The target is the RNA polymerase sigma factor 54 DNA-binding domain-containing protein from Bacillales, possibly a single domain of it.

Target sequence: MNDQFSSALDASESSAASSTQVKSLLKDYVLNENKTKPLSDQKLADVIKKVHGISVSRRTIAKNREDLNIPSSSRRKEIGS

Starting antibody Fv (VH and VL, each numbered sequentially): VH: QVQLVQSGAEVKKPGSSVKVSCKASGGTINIFLVSWVRQAPGQGLEWMGWIVAILDLENYAQKFQGRVIITADESSNTAYMELNSLKSEDTAVYYCAKALNGIGIGTFGYSSRALGIWGQGTMVTVSS VL: DIVLTQTPLSLPVSLGDQASISCRSSQSLLLSDGNNYLHWYLQKPGQSPKLLIYKASNRYSGVPDRFSGSGSGTDFTLKISRVEAEDLGVYFCSQSTPNPPPTFGAGTKLELK

Predicted starting complex, target first:
Amino acid sequence: MNDQFSSALDASESSAASSTQVKSLLKDYVLNENKTKPLSDQKLADVIKKVHGISVSRRTIAKNREDLNIPSSSRRKEIGS
Amino acid sequence: QVQLVQSGAEVKKPGSSVKVSCKASGGTINIFLVSWVRQAPGQGLEWMGWIVAILDLENYAQKFQGRVIITADESSNTAYMELNSLKSEDTAVYYCAKALNGIGIGTFGYSSRALGIWGQGTMVTVSS
Amino acid sequence: DIVLTQTPLSLPVSLGDQASISCRSSQSLLLSDGNNYLHWYLQKPGQSPKLLIYKASNRYSGVPDRFSGSGSGTDFTLKISRVEAEDLGVYFCSQSTPNPPPTFGAGTKLELK
């Protein structure tokens, strides 16, 4: 939390900051997800929008996830029983 | 401001079931981490389970596995805890509580799951 | 399960005293993110528990600054610098590390002498 909330926080050079935010959220969601029902890139985009108000495309989610070396949801899935 | 309001006290017979409701206002239940915690008279706190409905994420204490069902209904903004096959040992006050930071994610790392907002509690008495 | 042991179980005080309550965990509550997942609650008679301190040392909203939490790993302390009548009740520590279940200490009753 910081001065990026000066009167027009949301406006300036957001692409690098947005990528950092998105990567941070991706790490948290994957860390805490149901391992037998991992979150798809589309579900991650939907949840991030609904919970945090951040609109990102599925493609952007996938790119940032790959930058973090996090496998796709199908490759993260753990078999329950 | 988020508030959680629970259903009223219940008196039940052994072998029956109880379903306690927890209605949220000032927020959307579907995006909360909601825990259920009980307290028998004169006793400490015992965690029963939690739900994060938007993530299809549920967890139950092993002691209650198979007897407890935790759900959330987005349209009524209400979470529920159903406890089946009641025994006298289930006599307790049942609380719902919301974790900090909504679903407890987005704070860089593990969800704290600290319980910041509590319902008023629902006394369930199981007697013959 | 992670066992939390609180001491003392009963703490008689006079108003204005400093009070100190200990919580010892059977396993470290310090995770790789550098945080301790240990929390403190106060339950007054007939009321729901209320959060006081989260992640060892962070005061929850509206909690007076006479409450402070400290400790790391397995040993944690809650201090009240000057006990007021509204502080009387039962104090619980709780842990919420990712491995279920969350657990609570047995409680410390803060009561007048």

All structures and binding outcomes here come from computation, not from experiment.

Trial 1 makes H:L55S + H:S111D (H: and L: mark the binder's heavy and light chains; unprefixed residues are the target's). H:Leu55 in CDR-H2 rests against Tyr29, Leu39 and Val47, while H:Ser111 in CDR-H3 grazes Asn32. If this pair is engineered into the binder, the target is predicted to find it a far looser partner. No reliable pose emerges. Serine probably covers the hydrophobic patch poorly, though the aspartate may also contribute. The starting design remains the template, the best design so far and the base for the next trial.

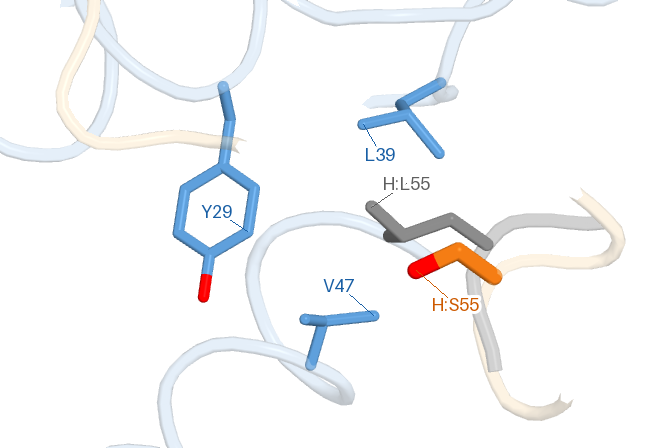
H:L55S laid onto the template's pose near Tyr29, Leu39 and Val47, with the old side chain gray, the new one orange and target residues blue. The close-ups each come from a single predicted structure, whose polar contacts are dashed; the text goes by what most predictions agree on, which may be fewer bonds.

Trial 2 combines H:I31D + H:L55I + H:T107V + H:S111L. H:Ile31 in CDR-H1 lies against Lys50 and Val51, H:Leu55 covers the hydrophobic patch, H:Thr107 has a backbone hydrogen bond with Asp28, and H:Ser111 brushes Asn32. With these mutations, the binder's modelled hold on the target loosens. The variant cannot be placed with confidence, so the cause stays open.

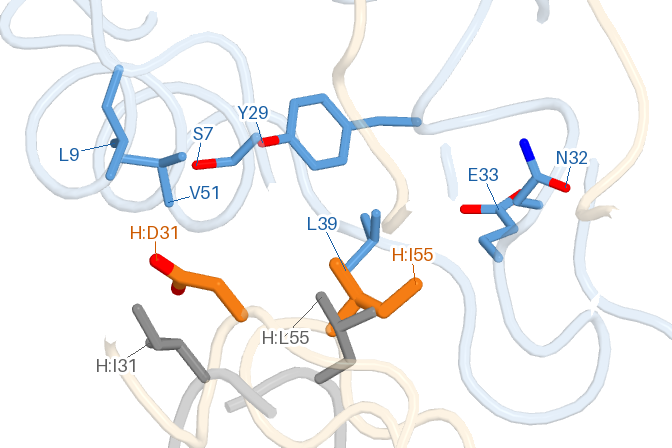
H:L55I + H:I31D, with target residues including Tyr29, Leu39 and Val51.

Trial 3 tests H:I31W + H:L57Y. H:Ile31 contacts Lys50 and Val51, and H:Leu57 in CDR-H2 leans on Asn34 in a target loop. If you make both changes, predicted binding goes down sharply. The new contacts are uncertain, but one or both aromatic rings may be too bulky for their sites.

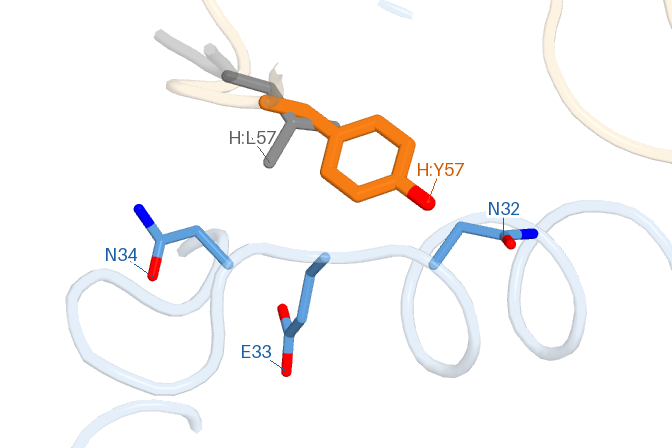
H:L57Y beside Asn32, Glu33 and Asn34.

Trial 4 introduces H:L55N + H:L57Q, replacing the leucines that meet the hydrophobic patch and Asn34. With both amides built in, the target is expected to find the binder an essentially unchanged partner. In a shifted pose, H:Asn55 only skims the patch, while H:Gln57 lies against Glu33 and Leu39 and hydrogen-bonds to the backbone of Asn34 and Lys37. H:Asp56 gains a salt bridge to Lys43. The new polar contacts may make up for the lost packing. The template is kept.

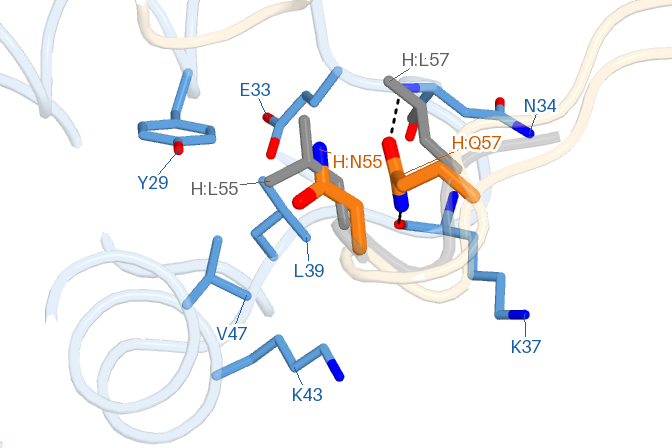
H:L57Q + H:L55N near Tyr29, Asn34, Lys37 and Leu39, with the old binder laid onto the new pose.

Trial 5 makes H:I31R + H:I54F + H:I105M + H:S111D. H:Ile31 meets Lys50 and Val51, and H:Ile54 in CDR-H2 meets Val47 and Lys50, with a backbone hydrogen bond to Lys43. In CDR-H3, H:Ile105 sits on Tyr29 and H:Ser111 grazes Asn32. With this set, the computed hold is about the same. H:Arg31 and H:Asp111 find no lasting contact, H:Phe54 makes a backbone hydrogen bond to Lys50, and H:Met105 brushes Val51. H:Leu55 moves from Tyr29 and Leu39 to Lys50 and Val51, which suggests a roughly even exchange of contacts. None of the mutations is carried forward.

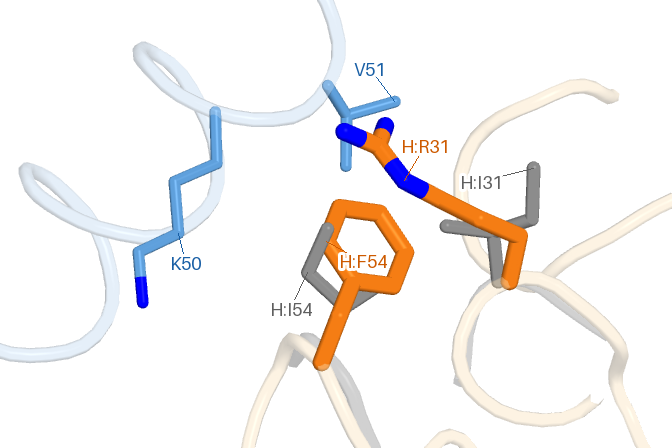
H:I54F + H:I31R near Lys50 and Val51, with the old binder laid onto the new pose.

Trial 6 pairs H:I31G + H:L55K. The old side chains cover Lys50 and Val51 and the patch of Tyr29, Leu39 and Val47, respectively. If you make these mutations, binding is predicted to fall steeply. There is no dependable pose to inspect. Glycine offers no side chain for packing and lysine brings a charge to a nonpolar surface, so either could be costly.

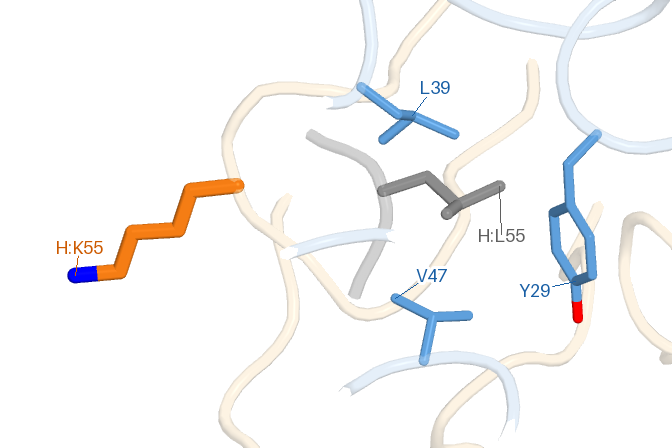
H:L55K laid onto the template's pose, with Tyr29, Leu39 and Val47.

Trial 7 tests H:N30E + H:T107G. H:Asn30 in CDR-H1 has no lasting contact, and H:Thr107 in CDR-H3 has a backbone hydrogen bond with Asp28. If these are engineered in, the target is predicted to find the binder a tighter partner. H:Glu30 forms a salt bridge with Lys50, and H:Gly107 lightly touches Leu25, Asp28 and His52. The pose shifts, and H:Phe108 leaves Ser24. The added charge pair is a plausible reason, but glycine may also let the loop settle differently. This variant becomes the template.

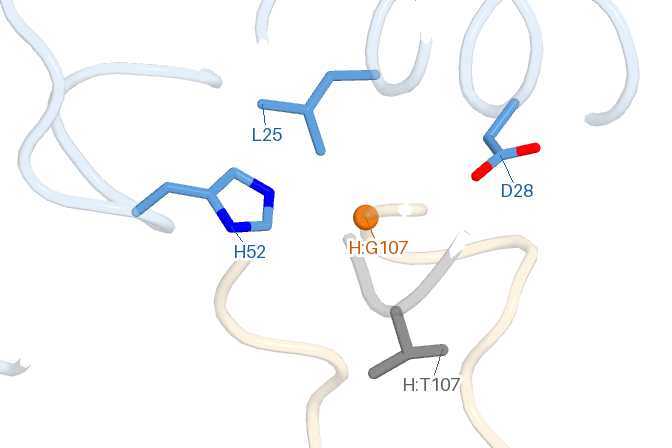
H:T107G near Leu25, Asp28 and His52, with the old binder laid onto the new pose.

Trial 8 introduces H:I54M + H:I103L. In the current template, H:Ile54 rests on Val47 and Lys50, and H:Ile103 in CDR-H3 grazes Phe5 and His52. With these mutations, the predicted hold loosens. H:Met54 keeps the packing and adds a backbone hydrogen bond to Lys43, while H:Leu103 reaches Tyr29. H:Asp56 loses its salt bridge to Lys37 as the binder shifts, but the contacts do not clearly explain the decline.

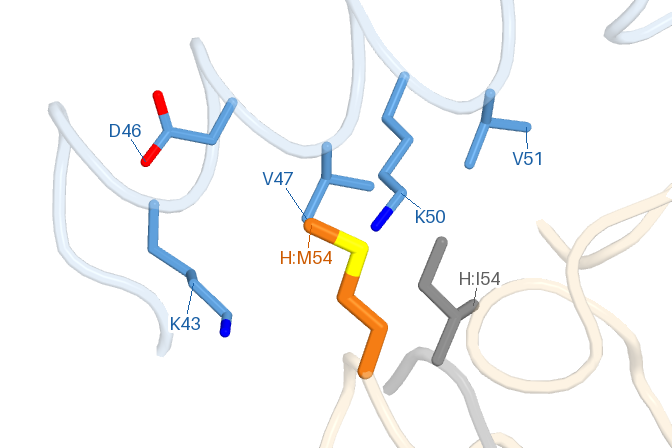
H:I54M among Lys43, Asp46, Val47, Lys50 and Val51.

Trial 9 makes H:I103G + H:Y110R in CDR-H3. H:Ile103 brushes Phe5 and His52, and H:Tyr110 lies against Asp28. If you make both changes, predicted binding stays about where it is. H:Gly103 still grazes His52, H:Arg110 has no stable partner, and H:Ile105 settles against Asn32. Neither original side chain appears essential here, and the template stays.

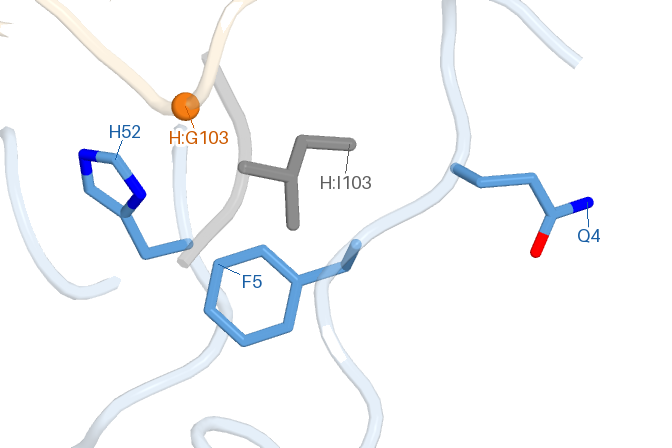
H:I103G with Gln4, Phe5 and His52.

Trial 10 combines H:L55K + H:D56Y + H:G104N + H:G109Y. H:Leu55 covers the hydrophobic patch, and H:Asp56 has a salt bridge to Lys37 and a backbone hydrogen bond to Asn34. H:Gly104 skims Leu25 and His52, and H:Gly109 skims Asp28 and Asn32. Engineered this way, the binder is expected to be a much looser partner. No trustworthy pose results. A charge at the patch, removal of the aspartate and crowding at the glycines are all possible causes.

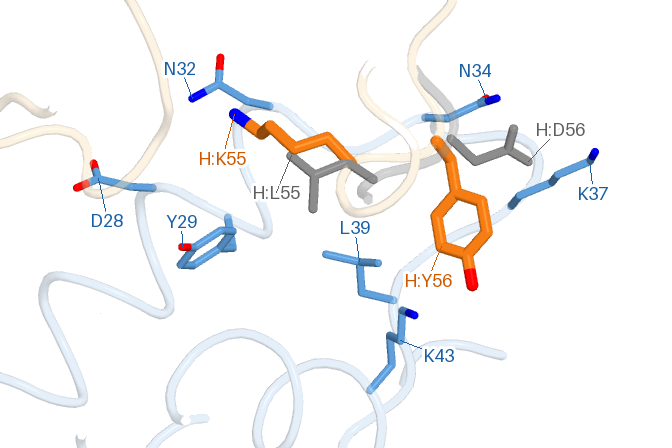
H:L55K + H:D56Y, with target residues including Tyr29, Asn34, Lys37 and Leu39.

Trial 11 pairs H:G102L + H:Y110Q. H:Gly102 in CDR-H3 makes a backbone hydrogen bond to His52, and H:Tyr110 leans on Asp28. With this pair, the modelled hold is essentially unchanged. The pose moves and neither new residue keeps a steady contact, so the old contacts seem dispensable. The template is retained.

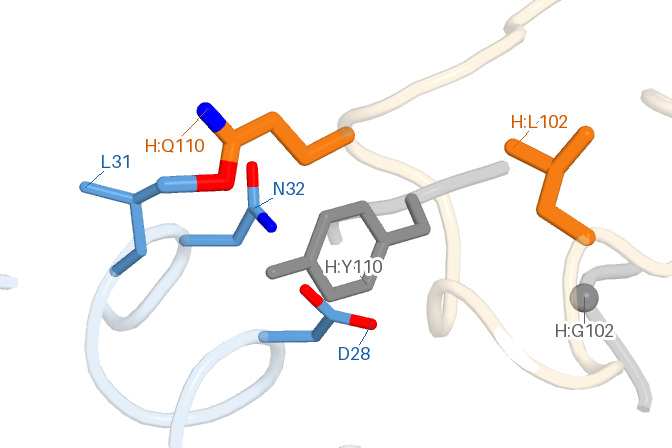
H:Y110Q + H:G102L with Asp28, Leu31 and Asn32, the old binder laid onto the new pose.

Trial 12 tests H:I31S + H:L55V + H:I103W + H:Y110D. H:Ile31 contacts Lys50 and Val51, H:Leu55 the patch and H:Tyr110 Asp28, while H:Ile103 just reaches Phe5 and His52. If you make this set, computed binding drops a long way. The pose is unresolved. Shortening two hydrophobic side chains may cost packing, and an aspartate near Asp28 could add repulsion.

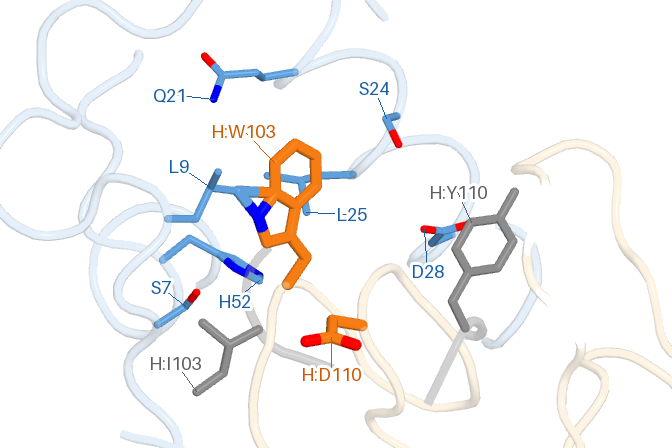
H:I103W + H:Y110D, with target residues including Ser24, Leu25, Asp28 and His52.

Trial 13 introduces H:L55F + H:L57F + H:G104Y + H:G107F. H:Leu55 sits on the patch and H:Leu57 on Glu33 and Asn34. Both glycines graze Leu25 and His52, and H:Gly107 also grazes Asp28. If these rings are engineered in, the target is predicted to find the binder a far looser partner. No clear placement emerges. The combined bulk may not fit, or CDR-H3 may need backbone shapes that glycine allows.

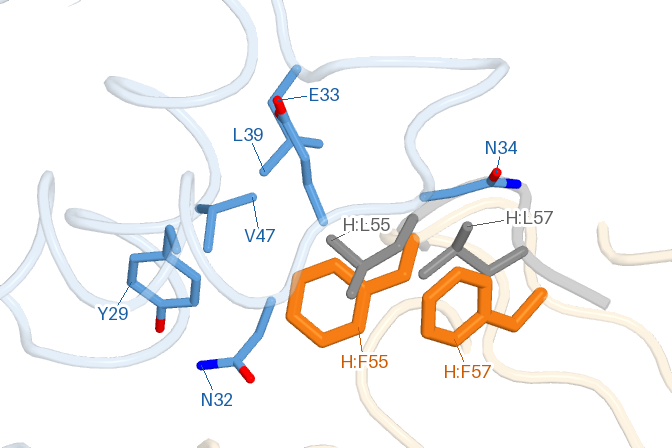
H:L55F + H:L57F near Tyr29, Glu33, Asn34, Leu39 and Val47.

Trial 14 makes H:I31V + H:L55P + H:I105L + H:Y110V. H:Ile31 meets Lys50 and Val51, H:Leu55 covers the patch, H:Ile105 brushes Ser24, and H:Tyr110 rests on Asp28. With these mutations, the predicted hold loosens greatly. H:Pro55 still covers the patch and H:Leu105 meets His52, but both valines make only glancing contact. In the shifted pose, H:Glu30 loses its salt bridge to Lys50 and H:Asp56 its bond to Asn34. These losses may outweigh gains such as a salt bridge from H:Glu58 to Lys37.

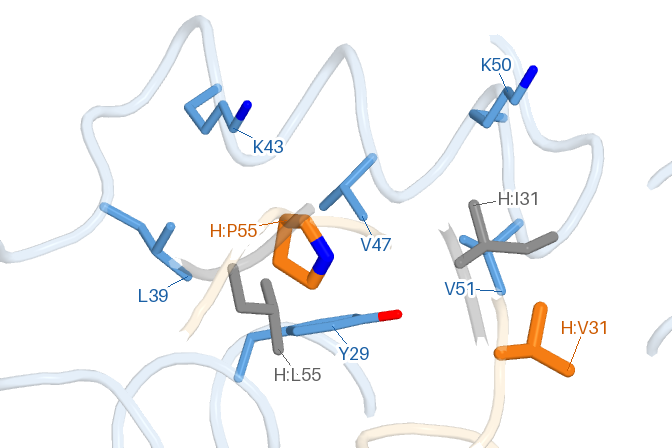
H:L55P + H:I31V with Tyr29, Leu39, Val47, Lys50 and Val51.

Trial 15 pairs H:L57M + H:F108H. H:Leu57 lies against Glu33 and Asn34, and H:Phe108 in CDR-H3 against Tyr29. If you make both changes, binding is expected to go down. H:Met57 keeps only Glu33, and H:His108 merely grazes Asp28. H:Asp56 exchanges Asn34 and Lys37 for Lys43, while H:Ile103 moves onto Tyr29 and Asn32. Reduced contact with the target loop may be responsible, as may the loss of the phenyl ring.

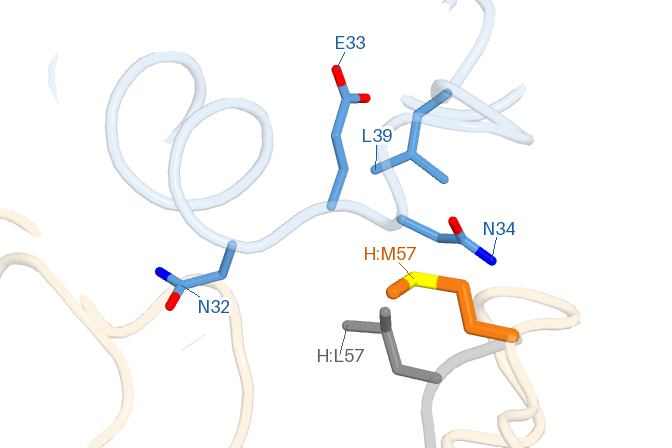
H:L57M beside Asn32, Glu33, Asn34 and Leu39.

Trial 16 tests H:I31E + H:L57R. H:Ile31 touches Lys50 and Val51, and H:Leu57 touches Glu33 and Asn34. With these charges built in, the binder is modelled as a much looser partner. H:Glu31 stays against Lys50 but loses Val51, H:Arg57 trades its packing for a hydrogen bond to the Asn32 backbone, and H:Asp56 loses its bond to Asn34. Neither new charge forms a salt bridge, so the cost of shedding water may go unpaid.

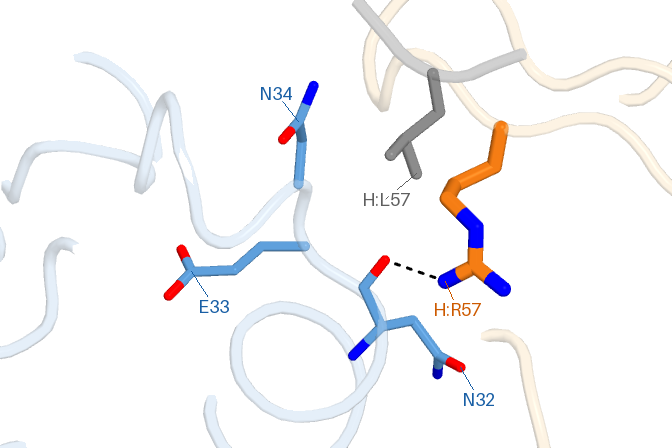
H:L57R beside Asn32, Glu33 and Asn34.

Trial 17 combines H:E30D + H:I31V + H:I54F + H:F108L. H:Glu30 pairs with Lys50, H:Ile31 rests on Lys50 and Val51, H:Ile54 on Val47 and Lys50, and H:Phe108 on Tyr29. With this set, the computed hold hardly changes. The shorter H:Asp30 loses the salt bridge, H:Val31 keeps its contacts, and H:Leu108 moves to Asn32. H:Phe54 spreads over Lys43, Asp46 and Val47 with a backbone hydrogen bond to Lys43, which may compensate. The template stays.

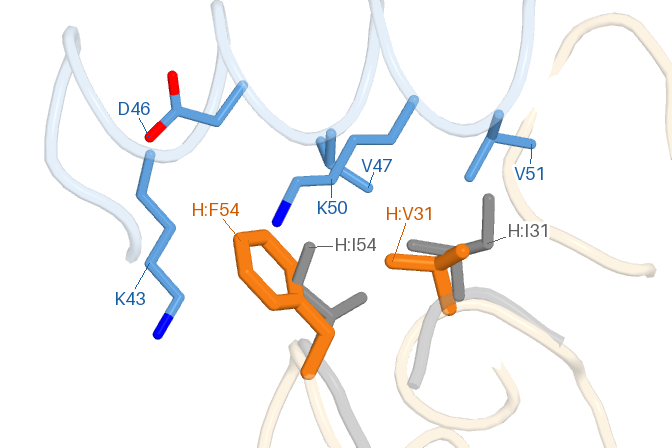
H:I54F + H:I31V near Lys43, Asp46, Val47, Lys50 and Val51, with the old binder laid onto the new pose.

Trial 18 introduces H:G102L + H:I103P + H:I105E + H:S112W, all in CDR-H3. H:Gly102 has a backbone hydrogen bond to His52, H:Ile103 grazes Phe5 and His52, H:Ile105 brushes Ser24, and H:Ser112 has no lasting contact. If you make these mutations, predicted binding goes up. In the new pose, H:Leu102 lies against Val51, and H:Pro103 rests on Tyr29 with backbone hydrogen bonds to Tyr29 and His52. H:Gly104 gains a backbone hydrogen bond to Asp28, H:Glu105 skims Asp28 and His52, and H:Trp112 finds no steady partner. Proline may hold the loop in a shape that presents its backbone to the target, though no mutation is isolated here. All four are carried forward.

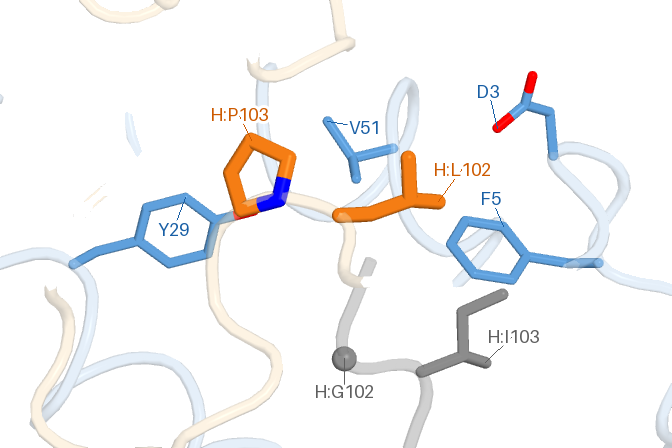
H:I103P + H:G102L with Asp3, Phe5, Tyr29 and Val51, the old binder laid onto the new pose.

The best design overall is that of trial 18, carrying H:N30E + H:G102L + H:I103P + H:I105E + H:T107G + H:S112W. It is predicted to bind far better than the starting design, with moderate confidence in the modelled interface.

Final sequence: VH: QVQLVQSGAEVKKPGSSVKVSCKASGGTIEIFLVSWVRQAPGQGLEWMGWIVAILDLENYAQKFQGRVIITADESSNTAYMELNSLKSEDTAVYYCAKALNLPGEGGFGYSWRALGIWGQGTMVTVSS VL: DIVLTQTPLSLPVSLGDQASISCRSSQSLLLSDGNNYLHWYLQKPGQSPKLLIYKASNRYSGVPDRFSGSGSGTDFTLKISRVEAEDLGVYFCSQSTPNPPPTFGAGTKLELK

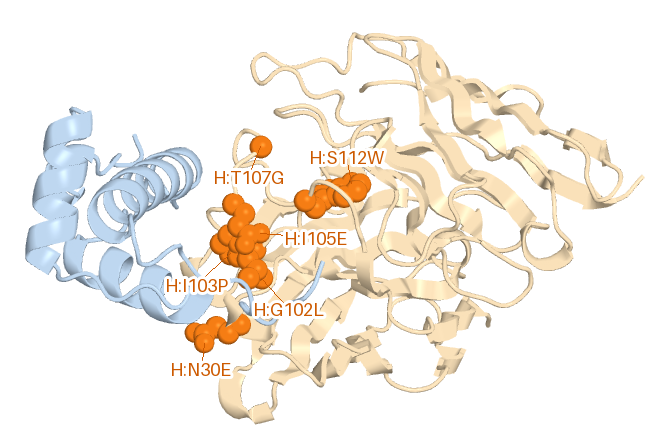
The whole final complex, with the target pale blue, the binder pale orange and side chains that differ from the start as orange spheres.

The predictions favor a heavy-chain interface with aliphatic side chains at its center: H:Leu55 on Tyr29, Leu39 and Val47, H:Ile54 on Val47 and Lys50, and H:Ile31 and H:Leu102 on Val51. H:Leu57 covers Glu33 and Asn34. Around these, they favor acidic residues that reach the target's lysines, with H:Glu30 and framework H:Glu74 at Lys50 and H:Asp56 at Lys37. The preferred CDR-H3 uses proline and glycine to make backbone hydrogen bonds, from H:Pro103 to Tyr29 and His52, H:Gly104 to Asp28 and H:Gly109 to Asn32.

Replacing H:Leu55 is the main thing the predictions disfavor. Every variant that does so loses predicted binding except H:L55N + H:L57Q, where new polar contacts may compensate. Variants with aromatic residues, methionine or arginine in place of H:Leu57 also fare poorly, as do those with acidic residues, very small residues or tryptophan in place of H:Ile31. Phenylalanine for H:Ile54, and arginine or glutamine for H:Tyr110, appear tolerated. All these preferences are inferred from mutations made in combination.